# Reviewing a minibinder against a Nocardiaceae DUF3168 protein

The binder covered a mostly helical face of a DUF3168 domain-containing protein from Nocardiaceae, along with neighboring loop and strand residues. Hydrophobic side chains and exposed glycines filled the middle of this surface, with positive charges around its rim.

Target sequence: MKALRQPGEAAVPVKDFLVSRLAVAQPGVKAALNLDSKWTPANGSGVASNPAVVVFDDSGSLDWPVSTTHQIRVTVWSDSRTKSRKIAGMCLGWLLCSKVPGITHIGPGSHLIETLDPDNGGRMVSFTVNAKVRTVSL

Starting binder, 86 residues: SEEDEEESAEEAMKIMREMMTIFFKDFMKEEDKGEKGFAKFLKNLKIVVSYYIDAPADNEEEKEELEKFADELMQEVYEEYKKEQQ

Predicted complex (target, then binder):
Amino acid sequence: MKALRQPGEAAVPVKDFLVSRLAVAQPGVKAALNLDSKWTPANGSGVASNPAVVVFDDSGSLDWPVSTTHQIRVTVWSDSRTKSRKIAGMCLGWLLCSKVPGITHIGPGSHLIETLDPDNGGRMVSFTVNAKVRTVSL
Amino acid sequence: SEEDEEESAEEAMKIMREMMTIFFKDFMKEEDKGEKGFAKFLKNLKIVVSYYIDAPADNEEEKEELEKFADELMQEVYEEYKKEQQ
């Protein structure tokens, strides 16, 4: 090997992009790389918490040495199925229909998958995309 | 309560229109908004809508109704794009 390379970063650029879009379209909804361990769908008085968006890098394949493709999972938590589906659909649409800085290509992955979070009772909606990024020189 | 909020077809249509309006507005801000870029946008938009409709696949008649509505929205987006290009 003539030069050292490492996989590019896909989750951070996706999260940063979603932060910018959500700040305008859904104020109060944050995108992050982790769910706050204290997040709950509602407070003790029953007032709905702000929905949460989390970006996971489930890893993926190598197109070595030029690029890597990452399966990026986006999960939305909220107090209602409809709210979580709406926000997940918005995130999916922004990722597929926009240029995401730092990502060379984003293609569709899974459909929307709806679940109940057994740990906090939140309504979860997830999807994946395949994000291609260039490798980074060491 | 942990009961699910049921989404009516009318509510789903309202949400689809809202989403498509946002995505189209954002697309028109992009540098690559020529006809080739728009064709790619529509292709991706169709995928997004299909995934959104498919998630609640509880009823084939409702699914068909939502698909027809989505097709009408796609046509509206296409016509608005052509209007903006004049």
């Amino acid at each position: 090997m003539k030069a050292l390379r490492q996989p590019g970063e896909a989750a951070v650029p996706v999260k940063d992009f979603l932060v910018s879009r959500l700040a305008v379209a859904q104020p109060g909804v944050k995108a992050a790389l982790n769910l706050d361990s204290k997040w709950t769908p509602a407070n003790g008085s029953g007032v709905a918490s702000n929905p949460a968006v989390v970006v996971f890098d489930d890893s993926g394949s190598l197109d070595w040495p030029v690029s890597t493709t990452h399966q990026i999972r986006v999960t939305v938590w909220s107090d209602s199925r409809t709210k979580s589906r709406k926000i997940a659909g918005m995130c999916l649409g922004w990722l597929l229909c926009s240029k995401v800085p730092g990502i060379t290509h984003i293609g569709p992955g899974s459909h929307l998958i709806e679940t109940l979070d057994p740990d906090n009772g939140g309504r979860m909606v997830s999807f994946t995309v395949n994000a291609k990024v260039r490798t980074v020189s060491l | 309560s942990e009961e699910d909020e049921e989404e009516s077809a009318e509510e789903a249509m309202k949400i689809m229109r809202e989403m498509m309006t946002i995505f189209f507005k954002d697309f028109m801000k992009e540098e690559d908004k020529g006809e080739k870029g728009f064709a790619k946008f529509l292709k991706n938009l169709k995928i997004v809508v299909s995934y959104y409709i498919d998630a609640p696949a509880d009823n084939e008649e409702e699914k068909e109704e939502l698909e027809k509505f989505a097709d009408e929205l796609m046509q509206e987006v296409y016509e608005e794009y052509k209007k903006e290009q004049q």

The binder met this face with its first two helices. Each variant was built on the best design so far, called the baseline, and every swap refers to a binder residue. All structures and effects on binding were computed, and none was measured.

## 1. I15V, E18G, D26K, L45Y

Binder Ile15 packed against target Lys86, with which Glu18 formed a salt bridge. Asp26 paired with target Arg21 and hydrogen-bonded to Trp94, while Leu45 touched target Cys97.

Predicted affinity after these swaps fell sharply, and they were dropped. No reliable pose emerged. Lysine facing Arg21 plausibly turned attraction into repulsion, and glycine may have weakened the helix, but neither was tested alone.

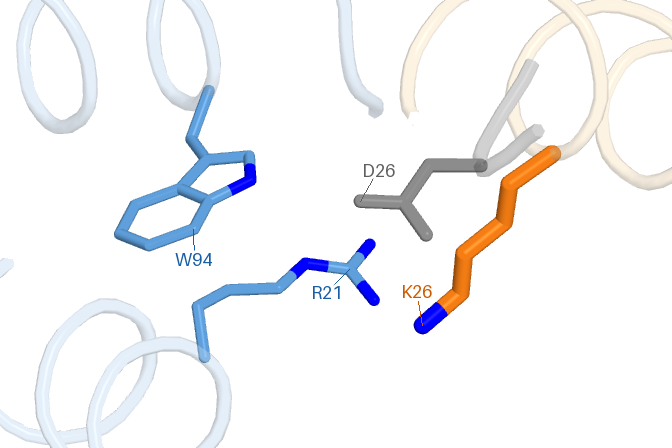
D26K near target Arg21 and Trp94, overlaid on the earlier pose, with the old side chain gray, the new one orange and target residues blue. In every panel, a dashed line is a polar contact in that particular model; the discussion ignores those that don't recur across predictions.

## 2. F23Y, E30Q, Y52Q, P56Y

Binder Phe23 lay on target Met90, Gly93 and Trp94. Tyr52 rested on target Arg85 and hydrogen-bonded to it through its backbone. Glu30 and Pro56 only grazed the target.

This variant was predicted to bind worse and was set aside. Tyr23 hydrogen-bonded to the target backbone at Gly89 and Met90, Gln52 to that of Gly89, and Tyr56 packed on Arg85. Gln30 stayed peripheral, and binder Glu18 lost its salt bridge. The new hydrogen bonds perhaps failed to repay the cost of burying polar groups.

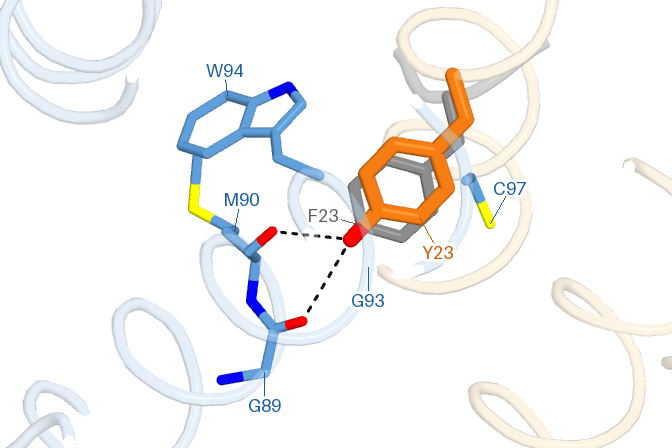
F23Y with target Gly89, Met90, Gly93, Trp94 and Cys97.

## 3. E18R, I22T, F23M, D54Y

Binder Glu18 paired with target Lys86, Ile22 and Phe23 both touched target Trp94, and Asp54 hydrogen-bonded to target His111.

The computed verdict was greatly reduced binding, so the baseline stood. The complex could not be modelled with confidence. Polar threonine and flexible methionine may have loosened the packing around Trp94, although the other swaps could have contributed.

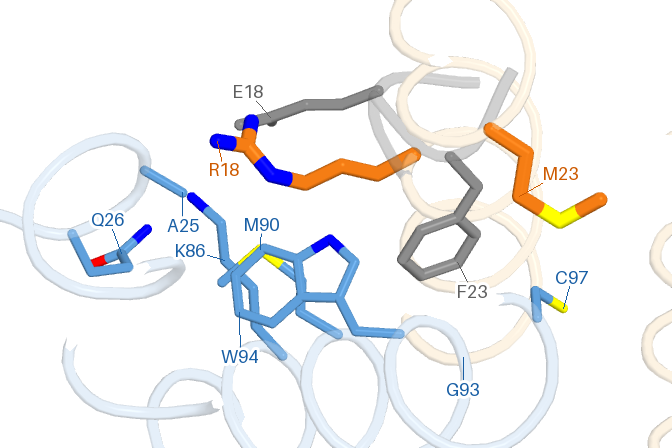
F23M and E18R with target residues including Lys86, Met90, Gly93 and Trp94.

## 4. F41M, Y52E

Both swaps removed aromatic rings from the binder: Phe41 sat against target Cys97, and Tyr52 against target Arg85.

The predicted outcome was a large loss of binding, and neither was kept. There was no dependable pose to inspect. Glutamate might seem a natural partner for arginine, but the result suggested that at least one ring supplied packing that its replacement could not.

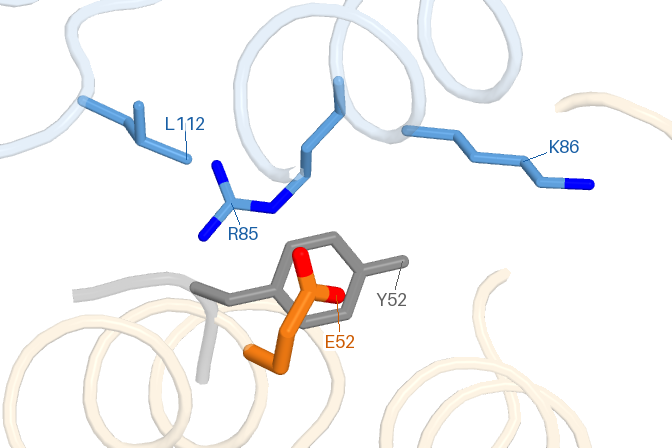
Y52E with target Arg85, Lys86 and Leu112.

## 5. F23L, V48T

Binder Phe23 covered target Met90, Gly93 and Trp94. From the second helix, Val48 met target Leu92, Gly93 and Leu96.

The variant outperformed the baseline in prediction, and both swaps were carried forward. Leu23 kept Gly93 and Trp94, Thr48 kept Leu92 and Gly93, and binder Ile47 picked up target Leu96. Glycine leaves a helix surface open to close approach, so the smaller leucine may have fitted more snugly, though its effect was not separated from threonine's.

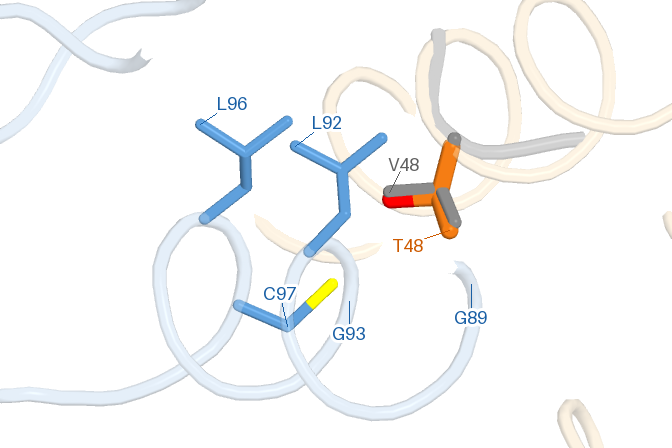
V48T with target Gly89, Leu92, Gly93, Leu96 and Cys97.

## 6. D26E, E30R, Y51S, P56S

Binder Asp26 engaged target Arg21 and Trp94, while Glu30 skimmed Arg21, Ser98 and Lys99. Tyr51 lay across target Leu92, Pro108, Ser110 and His111, hydrogen-bonding to the Gly109 backbone. Pro56 had no lasting contact.

The expected effect on affinity was beneficial, and this became the baseline. Glu26 kept its polar contacts and added packing on Arg21. Arg30 hydrogen-bonded to the target's Cys97 backbone, and Ser51 to its Leu112 backbone, while Ser56 brushed Arg85.

Binder Leu23 now reached target Cys97 and Ala55 met Arg85 and Leu112, though Tyr52 lost its backbone hydrogen bond. Removing a bulky ring and a helix-straining proline may have let the second helix settle closer, but the gain belonged to the set.

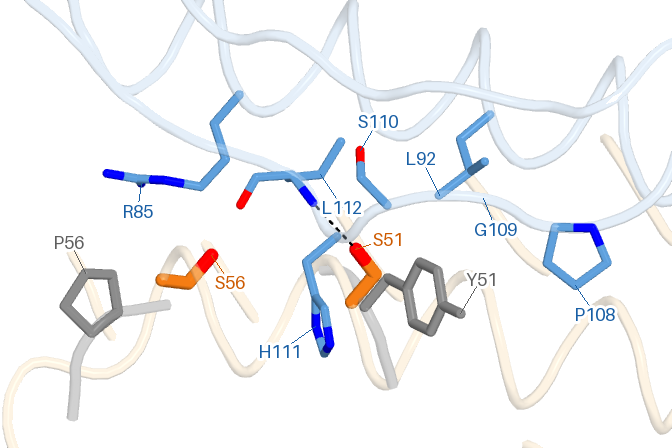
Y51S and P56S with target Arg85, Leu92 and the stretch from Pro108 to Leu112.

## 7. F41Y, A55Y

Binder Phe41 touched target Cys97, and the small Ala55 sat against target Arg85 and Leu112.

Modelled affinity after these swaps was much reduced, and both were discarded. Tyr41 still met Cys97, while Tyr55 spread over target Leu112, Ile113 and Glu114 and left Arg85. The contacts did not settle the cause; an awkward ring at 55 or a poorly accommodated hydroxyl at 41 were both plausible.

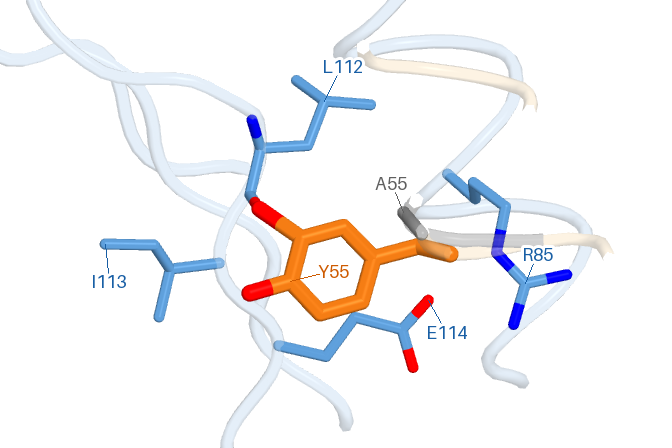
A55Y with target Arg85, Leu112, Ile113 and Glu114.

## 8. I15L, E18K, N44S, Y52R

Binder Ile15 and Glu18 both engaged target Lys86. Asn44 packed on target Leu96 and hydrogen-bonded to its backbone, and Tyr52 leaned on target Arg85.

This variant was predicted to bind far worse, leaving the baseline in place. It gave no trustworthy pose. Arg52 would have brought positive charge to Arg85, and serine may have been too short to replace asparagine's hydrogen bond.

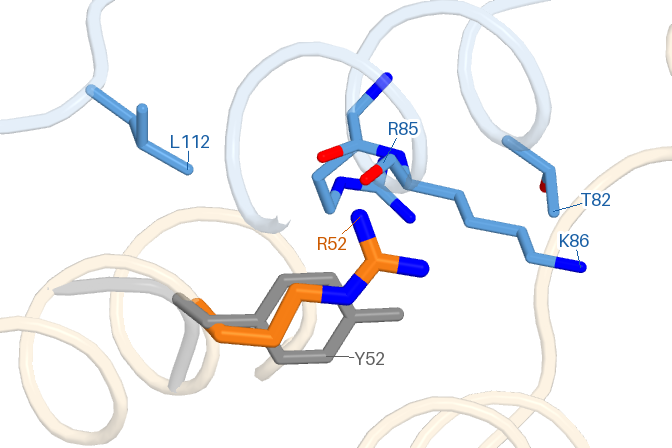
Y52R overlaid on the earlier pose, with target Thr82, Arg85, Lys86 and Leu112.

## 9. L23Y, N44E, L45V, S56Q

Binder Leu23 rested on target Gly93, Trp94 and Cys97, and Asn44 held the target's Leu96 backbone. Leu45 lightly touched target Cys97, as Ser56 did Arg85.

The modelled verdict was severely reduced binding, and nothing was retained. The binder's placement was uncertain. Tyrosine at 23 had now appeared in two weaker variants, hinting at crowding, and glutamate could not donate a hydrogen bond as Asn44 could.

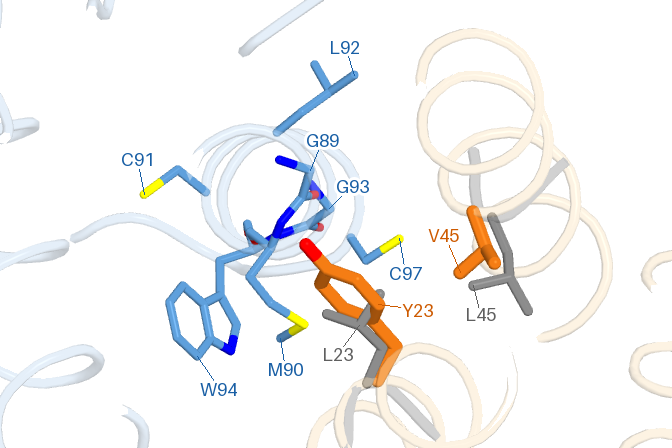
L23Y and L45V overlaid on the earlier pose, with target Gly89 through Trp94 and Cys97.

## 10. R30E, T48V, D54G, E62M

Binder Arg30 hydrogen-bonded to the target's Cys97 backbone, Thr48 sat on target Gly93, and Asp54 bonded to target His111. Glu62, in the third helix, made no regular contact.

The computed outcome was no real change in binding, so the baseline stayed. Glu30 and Gly54 gave up those hydrogen bonds, Val48 touched target Leu92, Gly93 and Leu96, and Met62 stayed clear. Either the bonds mattered little or valine's packing offset their loss.

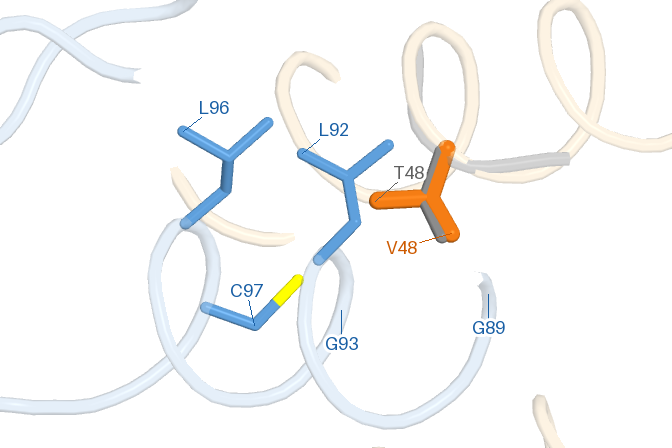
T48V with target Gly89, Leu92, Gly93, Leu96 and Cys97.

## 11. I22L, L23R

Binder Ile22 packed on target Met90 and Trp94, next to Leu23 on Gly93, Trp94 and Cys97.

The variant performed far below the baseline in prediction and was abandoned. No convincing pose was found. Burying arginine in this hydrophobic patch was the likelier problem, though leucine's different branching at 22 could also have mattered.

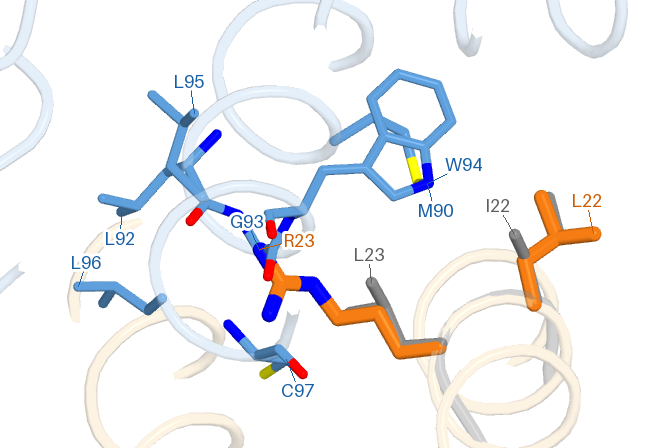
L23R and I22L overlaid on the earlier pose, with target Met90 and Leu92 through Cys97.

## 12. M19H, A55V

Binder Met19 lay over target Gly89 and Met90, and Ala55 met target Arg85 and Leu112.

No appreciable effect on affinity was expected, and the swaps were not adopted. His19 preserved the packing, extended it to target Lys86 and hydrogen-bonded to the Lys86 and Met90 backbone. Val55 kept alanine's partners and added a backbone hydrogen bond to Arg85. Binder Asp32 also paired with target Lys99. The added polar contacts may only have replaced bonds to water.

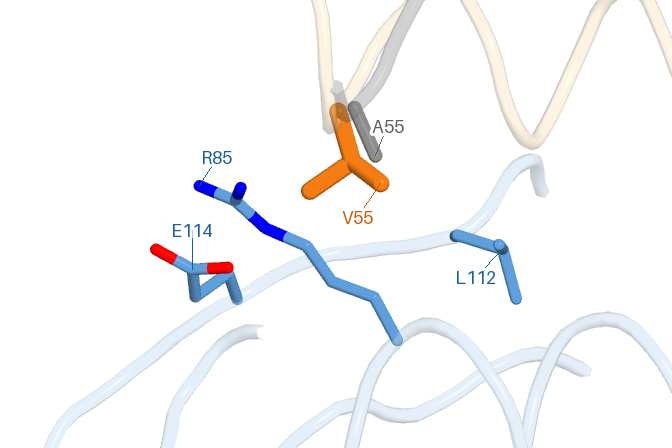
A55V with target Arg85, Leu112 and Glu114.

## 13. E11N, E18R

Binder Glu11 had no persistent partner, while Glu18 formed its salt bridge with target Lys86.

Predicted affinity after these swaps was essentially unchanged, and the baseline remained. Asn11 grazed target Thr82, to which binder Glu7 gained a hydrogen bond. Arg18 lost the bridge and only brushed target Ala25. The bridge therefore looked dispensable, and E18R alone probably did not explain variant 3.

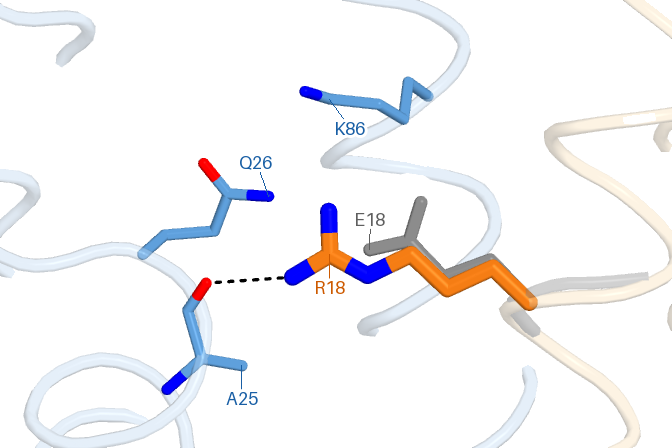
E18R with target Ala25, Gln26 and Lys86.

## 14. E18D, S56D

Binder Glu18 paired with target Lys86, and Ser56 made slight contact with target Arg85.

This variant was predicted to bind about as well and was not taken forward. The shorter Asp18 lost touch with the target, while Asp56 packed on Arg85 and formed a salt bridge. The changes may have cancelled, or both bridges may have been worth little at the rim.

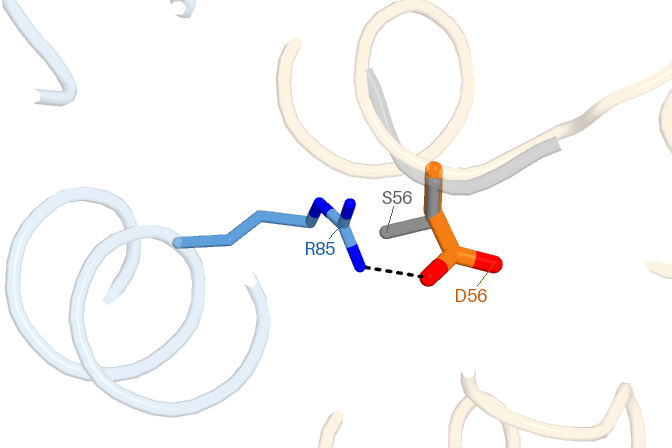
S56D with target Arg85.

## 15. E7K, A55L, E62M, Y78E

Of these binder residues, only Ala55 consistently touched the target, at Arg85 and Leu112.

The computed verdict was unchanged binding, and the baseline was retained. Leu55 kept those partners, reached target Glu114 and Val125, and made a backbone hydrogen bond to Arg85. Lys7, Met62 and Glu78 formed no stable contacts. Position 55 apparently had room for a larger aliphatic side chain without rewarding it.

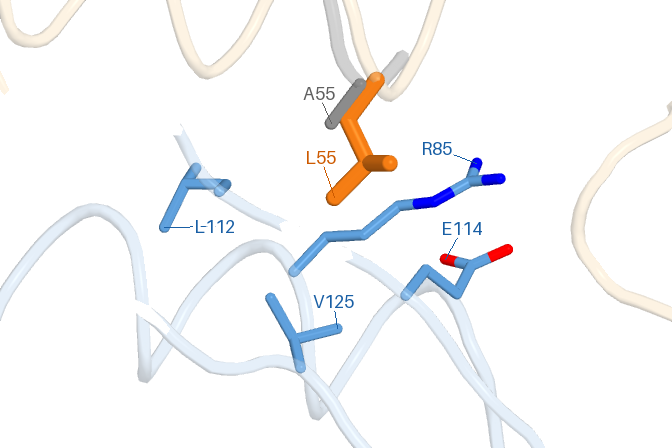
A55L with target Arg85, Leu112, Glu114 and Val125.

## 16. I22V, S51D, Y52R, S56E

Binder Ile22 packed on target Met90 and Trp94, and Ser51 hydrogen-bonded to the target's Leu112 backbone. Tyr52 rested on target Arg85, which Ser56 grazed.

The predicted outcome was a steep loss of binding, and the swaps were rejected. No pose was credible. Valine may have left a gap, aspartate may have clashed with a backbone carbonyl, and Arg52 again faced like charge; these causes could not be separated.

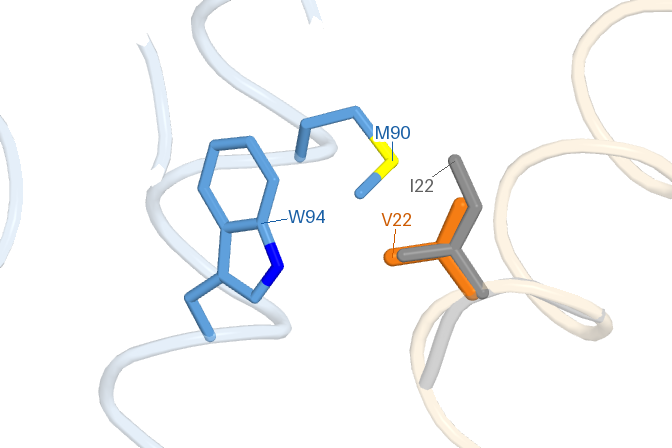
I22V overlaid on the earlier pose, with target Met90 and Trp94.

## The final design

Variant 6 was the best overall, carrying F23L, D26E, E30R, V48T, Y51S and P56S. It was predicted to bind far better than the start, with a confidently modelled interface.

Final sequence: SEEDEEESAEEAMKIMREMMTILFKEFMKREDKGEKGFAKFLKNLKITVSSYIDASADNEEEKEELEKFADELMQEVYEEYKKEQQ

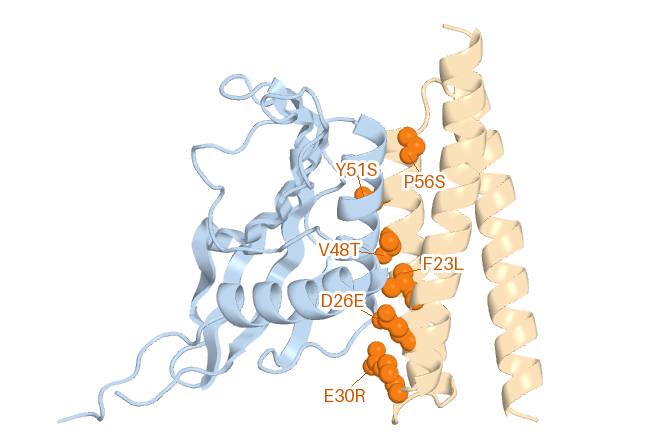
The final complex, with the target pale blue, the binder pale orange and side chains that differ from the start as orange spheres.

## What this target wanted

The predictions favored close, largely hydrophobic packing over the target helix from Gly89 to Cys97. Binder Ile22, Leu23 and Phe41 supplied it, alongside methionine or histidine at 19 and threonine or valine at 48. Around that center, they favored Glu26 against target Arg21 and Trp94, Asn44 at the Leu96 backbone, a small Ser51 by Leu112, and Tyr52 on Arg85. Alanine, valine and leucine all suited position 55.

Every variant that replaced binder Ile15, Ile22, Phe41, Asn44, Leu45 or Tyr52 had weaker predicted binding, although always with other swaps present. With the same caveat, the predictions argued against tyrosine or arginine at 23, tyrosine at 55, and positive charge at 26 or 52. Binder positions 18, 30, 54 and 56 looked more forgiving, and added rim salt bridges brought no clear predicted gain.